The target is a DUF1876 domain-containing protein from Pseudonocardiaceae.

Target sequence: MRLHIDDTAGTVLATATLTDENDESLSASGQFRPADTTTSGSRYELAAARALQRLSDALIIAADRSA

Starting antibody Fv, with each chain numbered sequentially: VH: QVQLQQPGAELVKPGASVKLSCKASGYTFTDYHMNWVKQRPGQGLEWIGNINPRNGNTNYNERFKSKATLTVDTSSSTAYMQLSSLTSDDSAVYYCAREARLQGALDYWGQGTLVTVSA VL: EIVMTQAAPSVPVTPGESVSISCRSSKSLGEQPETTLLYWFLQRPGQSPQLLIYRVSSRFSGVPDRFSGSGSGTAFTLRISRVEAEDVGVYYCLQNYEDPFTFGAGTKLELK

Folding the sequences together gives this model.
């Protein structure tokens, strides 16, 4: 699994990517915007946490449909 | 490299049945659902149903439930669709398409089999 | 059954222009793209359909970045920037959120 973080003009975008043995990938993203109320030190953590939560939700759907 | 191999054409008579094949290679056949899609000449795409090759479980579009029967032969990595009681409305291209495990998409498609029902 | 509606049966375009193709579902497919089972395909003349976009906005492997998808709920858009001659064909949306899987009727992209 890979996490990529891009910080542009106070908006932090995190992208989490899972790639399987067949080179199939599933990605999810999360962001921090200037309107969020956290300190600058939490910006990357919050964006990453949002990306990981969304990736988890996407994987649950994939697992449910594989039955 | 994922490949789904289908015969190019089948010519059949009204009232007969035909069994279409889709031979998979380049991946673990039993790990991916196989889907079948109909396309009449010059028209759009219709989902017929899918099959889980691991256990043989099928899901059908209700419109095709009395027309199509989906099966697999895991030893030859081949999916089959039998179409029964053929009429001119069944004249179409029929595609097999693999269902991706993570993305859920129909990610790889066969080249399609043209079924022509002619008296 | 979820009805997928592509209101435009064809869209004329000049090479180099950008275009948008719309798809609407009769039922919400959800608000988060990562869990929204909405896909886009291109069928070039004489060819099988090929996957372009999965889960609303993610490009399939090998698809150029001039293809992008967006939307949520019941309204979805495929955008093609700087259209090339090889982009000619019919574009279909698909949902597999619930059975039966359903396609839109297609939107034909034609060169002017």
């Amino acid at each position: 699994m890979r996490l990529h973080i891009d910080d542009t003009a106070g908006t932090v975008l995190a992208t989490a990517t899972l790639t399987d043995e067949n080179d199939e990938s599933l990605s999810a993203s999360g962001q921090f915007r200037p309107a969020d109320t956290t300190t600058s030190g939490s910006r990357y953590e919050l964006a990453a946490a949002r990306a990981l939560q969304r990736l988890s939700d996407a994987l649950i759907i994939a697992a449910d449909r594989s039955a | 490299q994922v490949q789904l191999q289908q015969p190019g054409a089948e010519l059949v008579k009204p009232g007969a049945s035909v069994k279409l094949s889709c031979k998979a290679s380049g991946y673990t056949f039993t790990d991916y659902h196989m889907n079948w899609v109909k396309q009449r000449p010059g028209q759009g795409l219709e989902w017929i149903g899918n099959i889980n090759p691991r256990n043989g479980n099928t899901n059908y579009n209700e419109r095709f439930k009395s027309k199509a029967t989906l099966t697999v032969d895991t030893s030859s990595s081949t999916a089959y669709m039998q179409l029964s009681s053929l009429t001119s409305d069944d004249s179409a291209v029929y595609y097999c398409a693999r269902e991706a495990r993570l993305q859920g998409a129909l990610d790889y498609w066969g080249q399609g089999t043209l079924v022509t029902v002619s008296a | 059954e979820i009805v997928m509606t592509q209101a435009a049966p064809s869209v004329p375009v000049t090479p180099g222009e950008s275009v948008s193709i719309s798809c609407r579902s009769s039922k919400s497919l959800g608000e988060q793209p990562e869990t929204t089972l909405l896909y886009w395909f291109l069928q070039r003349p004489g060819q099988s359909p090929q996957l372009l976009i999965y889960r609303v906005s993610s490009r399939f492997s090998g698809v150029p970045d001039r293809f992008s998808g967006s939307g949520s709920g019941t309204a979805f858009t495929l955008r093609i920037s700087r259209v090339e001659a090889e982009d000619v064909g019919v574009y279909y949306c698909l949902q597999n959120y619930e059975d039966p899987f359903t396609f839109g009727a297609g939107t034909k992209l034609e060169l002017k």

All structures and changes in binding here are computed predictions, not measurements.

The first trial changes light tyrosine 97, which grazes target Arg65, to leucine. Does this strengthen binding over the reference, the best design so far?

Prediction: No, binding stays roughly where it was, and the starting design remains the reference. Leucine also grazes Arg65, so the aromatic ring seems dispensable.

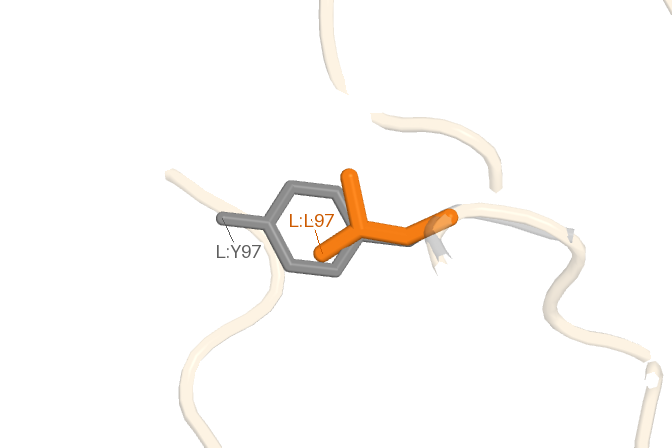
Light tyrosine 97 to leucine, with no target residue near enough to draw; close-ups show old side chains gray, new ones orange and target residues blue. Throughout, dashed lines are the polar contacts of just the one model drawn; the text follows the consensus of the predictions, so the two can differ.

This trial changes heavy leucine 102 to isoleucine, light glutamate 34 to glutamine and light phenylalanine 101 to isoleucine. Leu102 packs against target Asp20, Glu24 and Leu26, Glu34 against Ala28 and Arg54, and Phe101 brushes Arg65. Keep, cut or indifferent?

Prediction: Cut; binding worsens greatly, and no reliable pose emerges. Isoleucine's earlier branch may fit the Leu102 site poorly, but no substitution can be blamed alone.

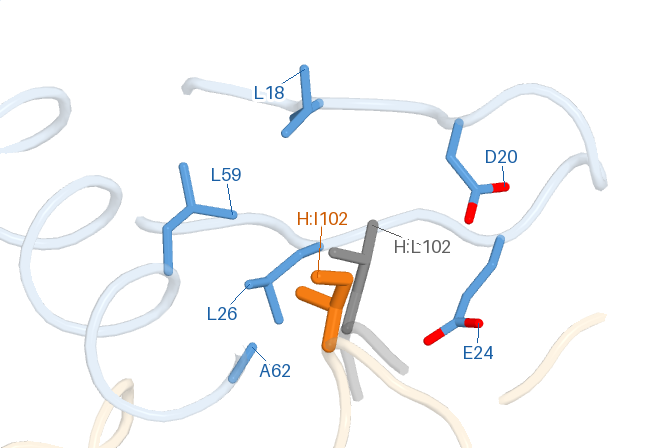
Heavy leucine 102 to isoleucine, laid onto the reference pose near target Asp20, Glu24 and Leu26.

Light leucine 37, resting against target Ile61 and Arg65, becomes phenylalanine. Light tyrosine 54, a framework residue hydrogen-bonded to the target's Ser25 backbone, becomes isoleucine. Is the trial positive, negative or null for affinity?

Prediction: Strongly negative, most likely, with no dependable pose. Phenylalanine may crowd the target helix, and isoleucine cannot supply tyrosine's hydrogen bond; either could matter.

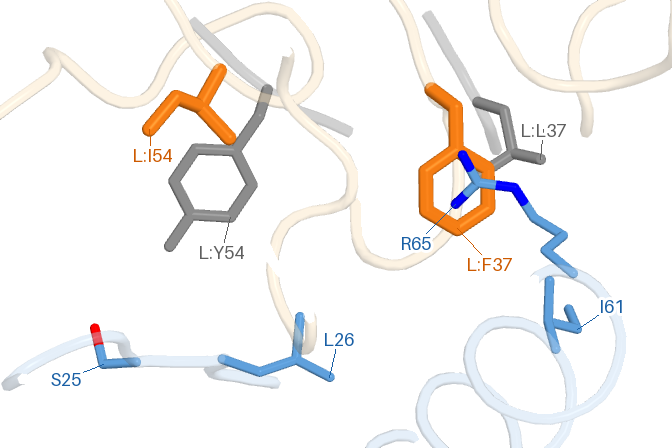
Light leucine 37 to phenylalanine and tyrosine 54 to isoleucine, with target Ser25, Leu26, Ile61 and Arg65.

Heavy histidine 33, in CDR-H1, lightly touches target Arg65, Ser66 and Ala67. A colleague thinks changing it to asparagine weakens binding. Is that so?

Prediction: Yes, by a large margin, and the model cannot place the antibody confidently. Such faint contacts do not explain the loss.

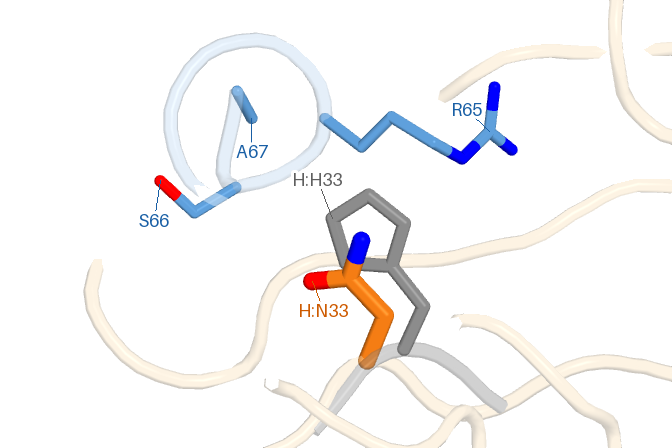
Heavy histidine 33 to asparagine, with target Arg65, Ser66 and Ala67.

Heavy tyrosine 32 becomes valine, light leucine 37 histidine and light asparagine 96 aspartate. Tyr32 hydrogen-bonds to target Asn22, Leu37 lies against Ile61 and Arg65, and Asn96 packs against Arg65 with a backbone hydrogen bond. Does the antibody hold on more tightly?

Prediction: No, binding gets far weaker and the pose is uncertain. Polar histidine may suit Ile61 poorly, though the substitutions cannot be separated.

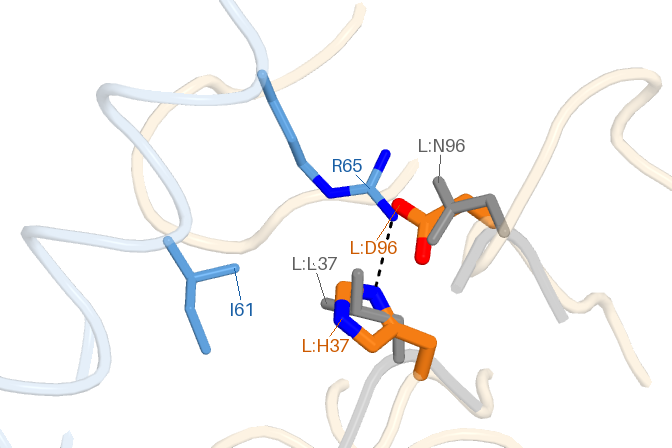
Light leucine 37 to histidine and asparagine 96 to aspartate, with target Ile61 and Arg65.

Light asparagine 96, the CDR-L3 residue against target Arg65, now changes alone to arginine. Would you keep it, cut it or be indifferent?

Prediction: Indifferent; binding is flat and the reference stands. The backbone hydrogen bond survives, but like charges now sit close together. New contacts may compensate: heavy His33 engages target Ser66, and the light Tyr97 backbone bonds to Arg65.

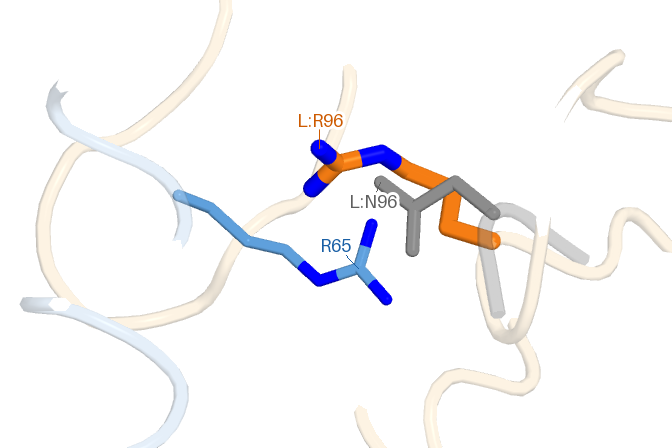
Light asparagine 96 to arginine, with target Arg65.

In CDR-H3, heavy alanine 100 becomes serine and heavy glutamine 103 becomes arginine. Ala100 skims target Glu24, while Gln103 packs against it and makes backbone-mediated hydrogen bonds with Glu24 and Ser25. How would you rate the effect on affinity?

Prediction: Positive, most likely, and both substitutions enter the reference. Ser100 hydrogen-bonds to Glu24, and Arg103 keeps glutamine's contacts while adding a bond to Ser25. Hydrogen-bond donors plausibly suit this acidic, polar strand, although light Leu37 and Arg55 lose some contact with the target helix.

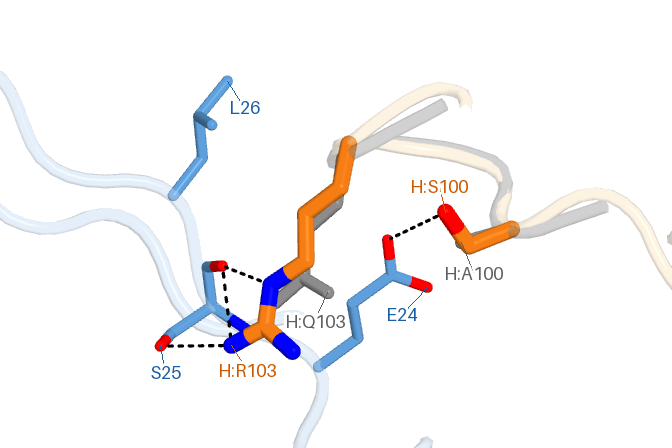
Heavy glutamine 103 to arginine and alanine 100 to serine, with target Glu24, Ser25 and Leu26.

In this reference, heavy histidine 33 packs against target Ser66 and hydrogen-bonds to its backbone. Is a colleague right that changing it to leucine gives poorer binding?

Prediction: Yes, binding is weaker, and histidine stays. Leucine only brushes target Arg65, so losing the Ser66 contacts may be the cost in this setting.

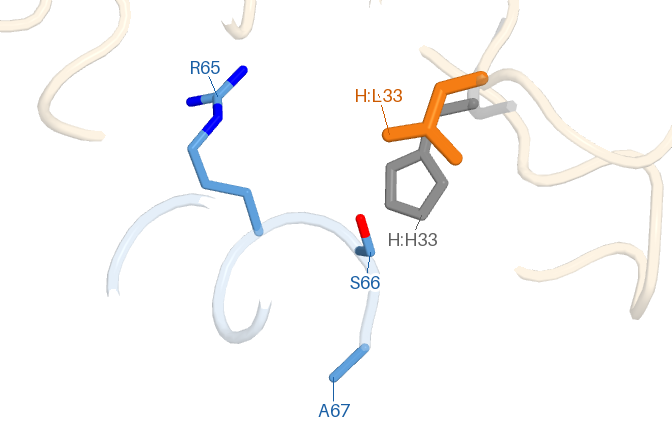
Heavy histidine 33 to leucine, with target Arg65, Ser66 and Ala67.

Heavy leucine 102, nestled against target Asp20, Glu24, Ser25 and Leu26, becomes phenylalanine. Light aspartate 99, at the fringe of target Arg65, becomes serine. Does this trial strengthen binding?

Prediction: No, binding gets weaker. Phe102 reaches target Leu18 and Leu59 but leaves Ser25, and Ser99 has no lasting contact. The ring may be too bulky, or the aspartate may be missed; extra contacts do not guarantee improvement.

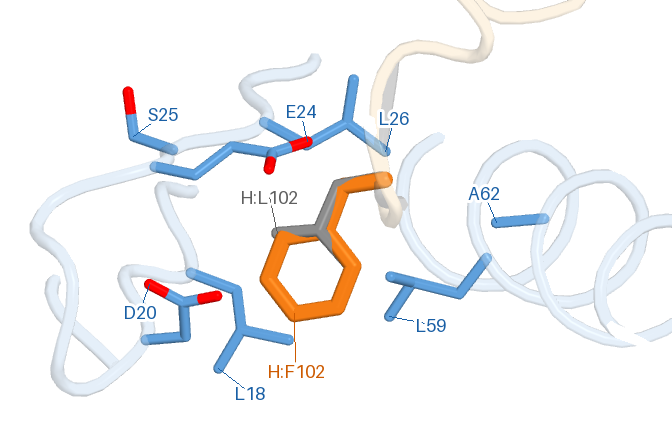
Heavy leucine 102 to phenylalanine, with target Leu18, Asp20, Glu24, Ser25, Leu26 and Leu59.

Heavy tyrosine 32, hydrogen-bonded to target Asn22, changes to leucine. What is your call: keep, cut or indifferent?

Prediction: Indifferent; binding is about the same, and tyrosine stays. Leucine makes no steady contact, while heavy Glu99 and light Leu37 and Asn96 gain contacts with target Arg65. The Asn22 bond appears expendable.

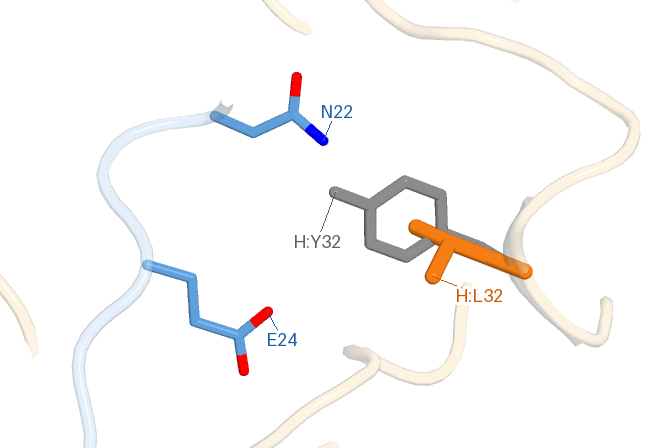
Heavy tyrosine 32 to leucine, with target Asn22 and Glu24.

This trial changes heavy tyrosine 32 to asparagine, heavy leucine 102 to aspartate and light arginine 55 to glutamine. Tyr32 bonds to target Asn22, Leu102 contacts Asp20 and Glu24 through Leu26, and Arg55 leans on Leu26. Positive, negative or null for affinity?

Prediction: Strongly negative, most likely, without a trustworthy pose. A carboxylate beside target Asp20 and Glu24 should be repelled, making Asp102 a plausible but unproven cause.

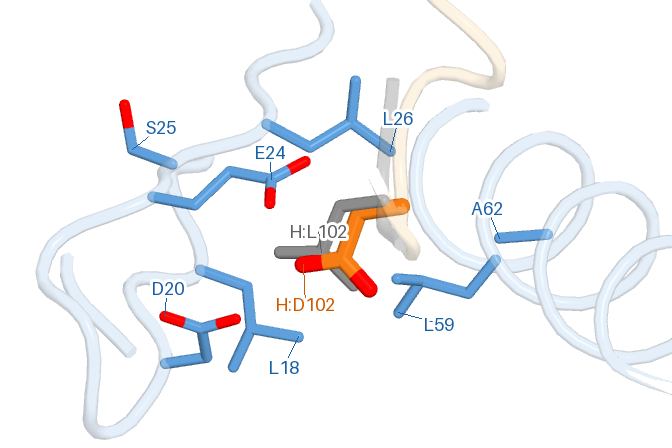
Heavy leucine 102 to aspartate, laid onto the reference pose near target Asp20, Glu24 and Leu26.

Heavy serine 100, heavy arginine 101 and light phenylalanine 101 all become tyrosine. Ser100 bonds to target Glu24, Arg101 forms a salt bridge with Glu21 and a backbone bond with Glu24, and Phe101 grazes Arg65. A colleague expects poorer binding. Do you agree?

Prediction: No, binding is comparable, and the reference is unchanged. Heavy Tyr100 bonds to target Asp20 and Asn22, heavy Tyr101 packs against Ala62 and Ser66, and light Tyr101 bonds to Arg65. These gains may just offset the lost salt bridge and backbone bonds to Glu24.

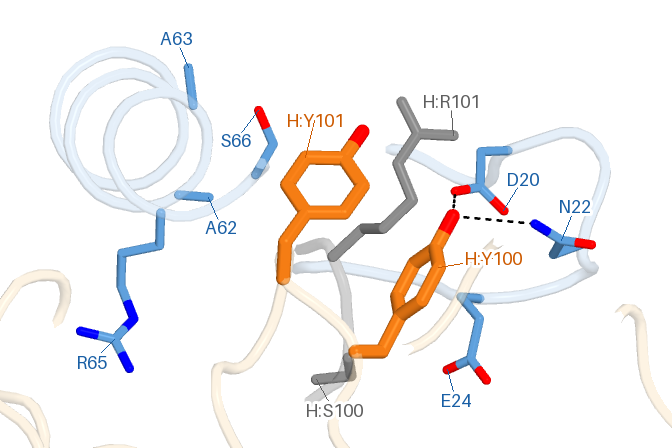
Heavy arginine 101 and serine 100 to tyrosine, with target Asp20, Asn22, Glu24, Ala62 and Ser66.

Heavy histidine 33, against target Ser66, becomes glutamine. Heavy arginine 103, hydrogen-bonded to target Glu24 and Ser25, becomes isoleucine. Does the hold on the target tighten?

Prediction: No, it weakens sharply and no convincing pose forms. Isoleucine's side chain cannot hydrogen-bond to Ser25, but position 33 has also been sensitive, so either could be responsible.

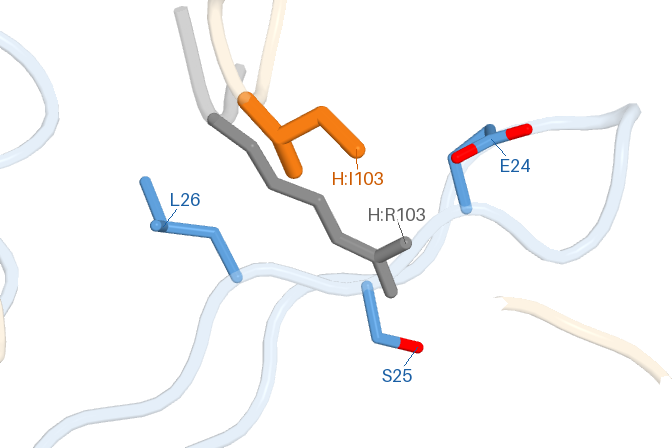
Heavy arginine 103 to isoleucine, with target Glu24, Ser25 and Leu26.

Heavy histidine 33 and heavy glutamate 99 both become leucine, and light aspartate 99 becomes asparagine. His33 engages target Ser66, and both acidic residues only skim Arg65 in the reference. Keep, cut or indifferent?

Prediction: Keep; binding improves, and all three enter the reference. Leu33 packs against Ser66, Leu99 still skims Arg65, and Asn99 hydrogen-bonds to it. Light Leu37 and Arg55 regain their helix contacts. Since Leu33 alone was unfavorable, the gain seems to depend on its companions, perhaps because poorly paired charges are costly to bury.

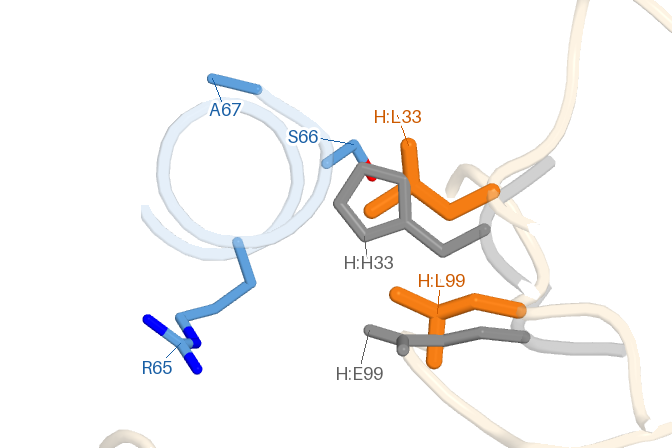
Heavy histidine 33 and glutamate 99 to leucine, with target Arg65, Ser66 and Ala67.

Heavy arginine 103, lying along target Glu24 and Ser25, reverts to glutamine. Is this positive, negative or null for affinity?

Prediction: Null, most likely, and arginine stays. Glutamine loses the extra Ser25 bond but retains the packing and backbone-mediated bonds. The charge appears unnecessary, hinting that heavy Ser100 mattered more in the earlier gain.

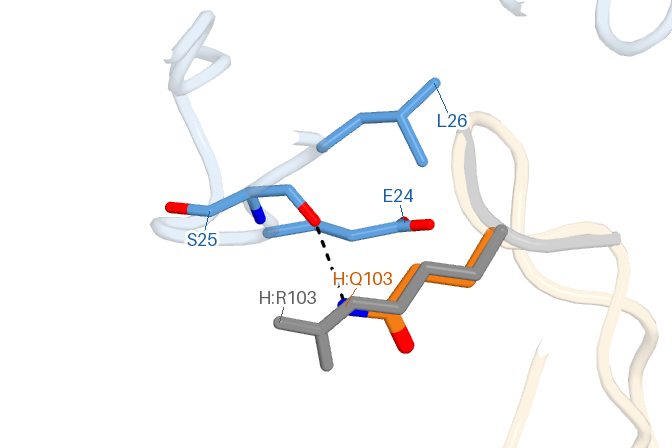
Heavy arginine 103 to glutamine, with target Glu24, Ser25 and Leu26.

Heavy glycine 104, in CDR-H3, has no lasting target contact. A colleague thinks changing it to asparagine weakens binding. What is your opinion?

Prediction: It binds more strongly and becomes the reference. Asn104 packs against target Ala62 and Arg65 and hydrogen-bonds to Ser66 and the Ala62 backbone, while the heavy Arg101 backbone gains a bond to Ser66. The amide seems to fill a vacancy beside the helix, outweighing lost light-chain contacts with target Arg54 and Ala58.

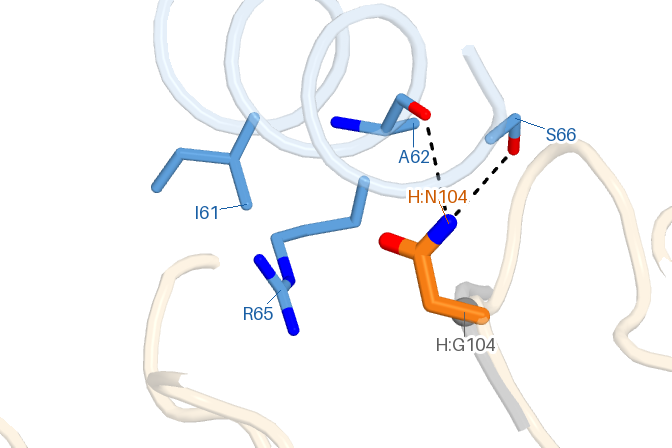
Heavy glycine 104 to asparagine, with target Ile61, Ala62, Arg65 and Ser66.

The best design carries heavy Leu33, Leu99, Ser100, Arg103 and Asn104, plus light Asn99. It is predicted to bind far better than the starting design, with moderate confidence in its interface.

Final sequence: VH: QVQLQQPGAELVKPGASVKLSCKASGYTFTDYLMNWVKQRPGQGLEWIGNINPRNGNTNYNERFKSKATLTVDTSSSTAYMQLSSLTSDDSAVYYCARLSRLRNALDYWGQGTLVTVSA VL: EIVMTQAAPSVPVTPGESVSISCRSSKSLGEQPETTLLYWFLQRPGQSPQLLIYRVSSRFSGVPDRFSGSGSGTAFTLRISRVEAEDVGVYYCLQNYENPFTFGAGTKLELK

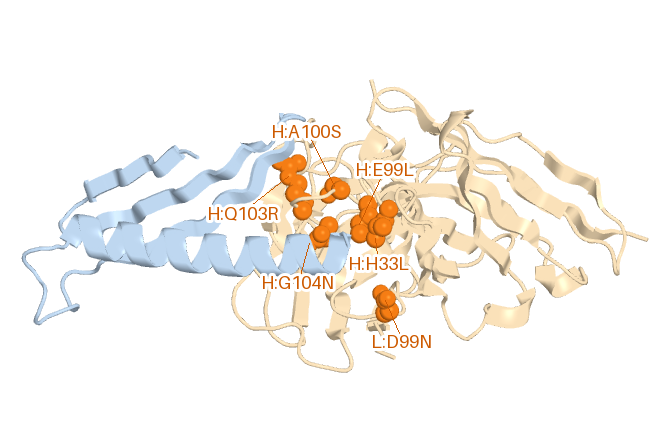
The final complex, with the target pale blue, the antibody pale orange and substituted side chains as orange spheres.

The predictions favor a CDR-H3 that spans the target's Asp20 to Leu26 stretch and the end of its helix. That means a hydrogen-bond donor at heavy 100, leucine at 102, arginine or glutamine at 103 and asparagine at 104, with heavy Arg101 pairing with target Glu21. Along the helix, they favor light Thr35 and Leu37 against target Ile61, and neutral residues around Arg65 and Ser66: heavy Leu33 and Leu99 together with light Asn99. Heavy 32 and light 96 and 97 appear more tolerant.

The predictions argue against replacing heavy His33 alone. They also suggest avoiding acidic, aromatic or beta-branched residues at heavy 102, isoleucine at heavy 103 and rings at light 37, though each of these was tried only alongside other substitutions.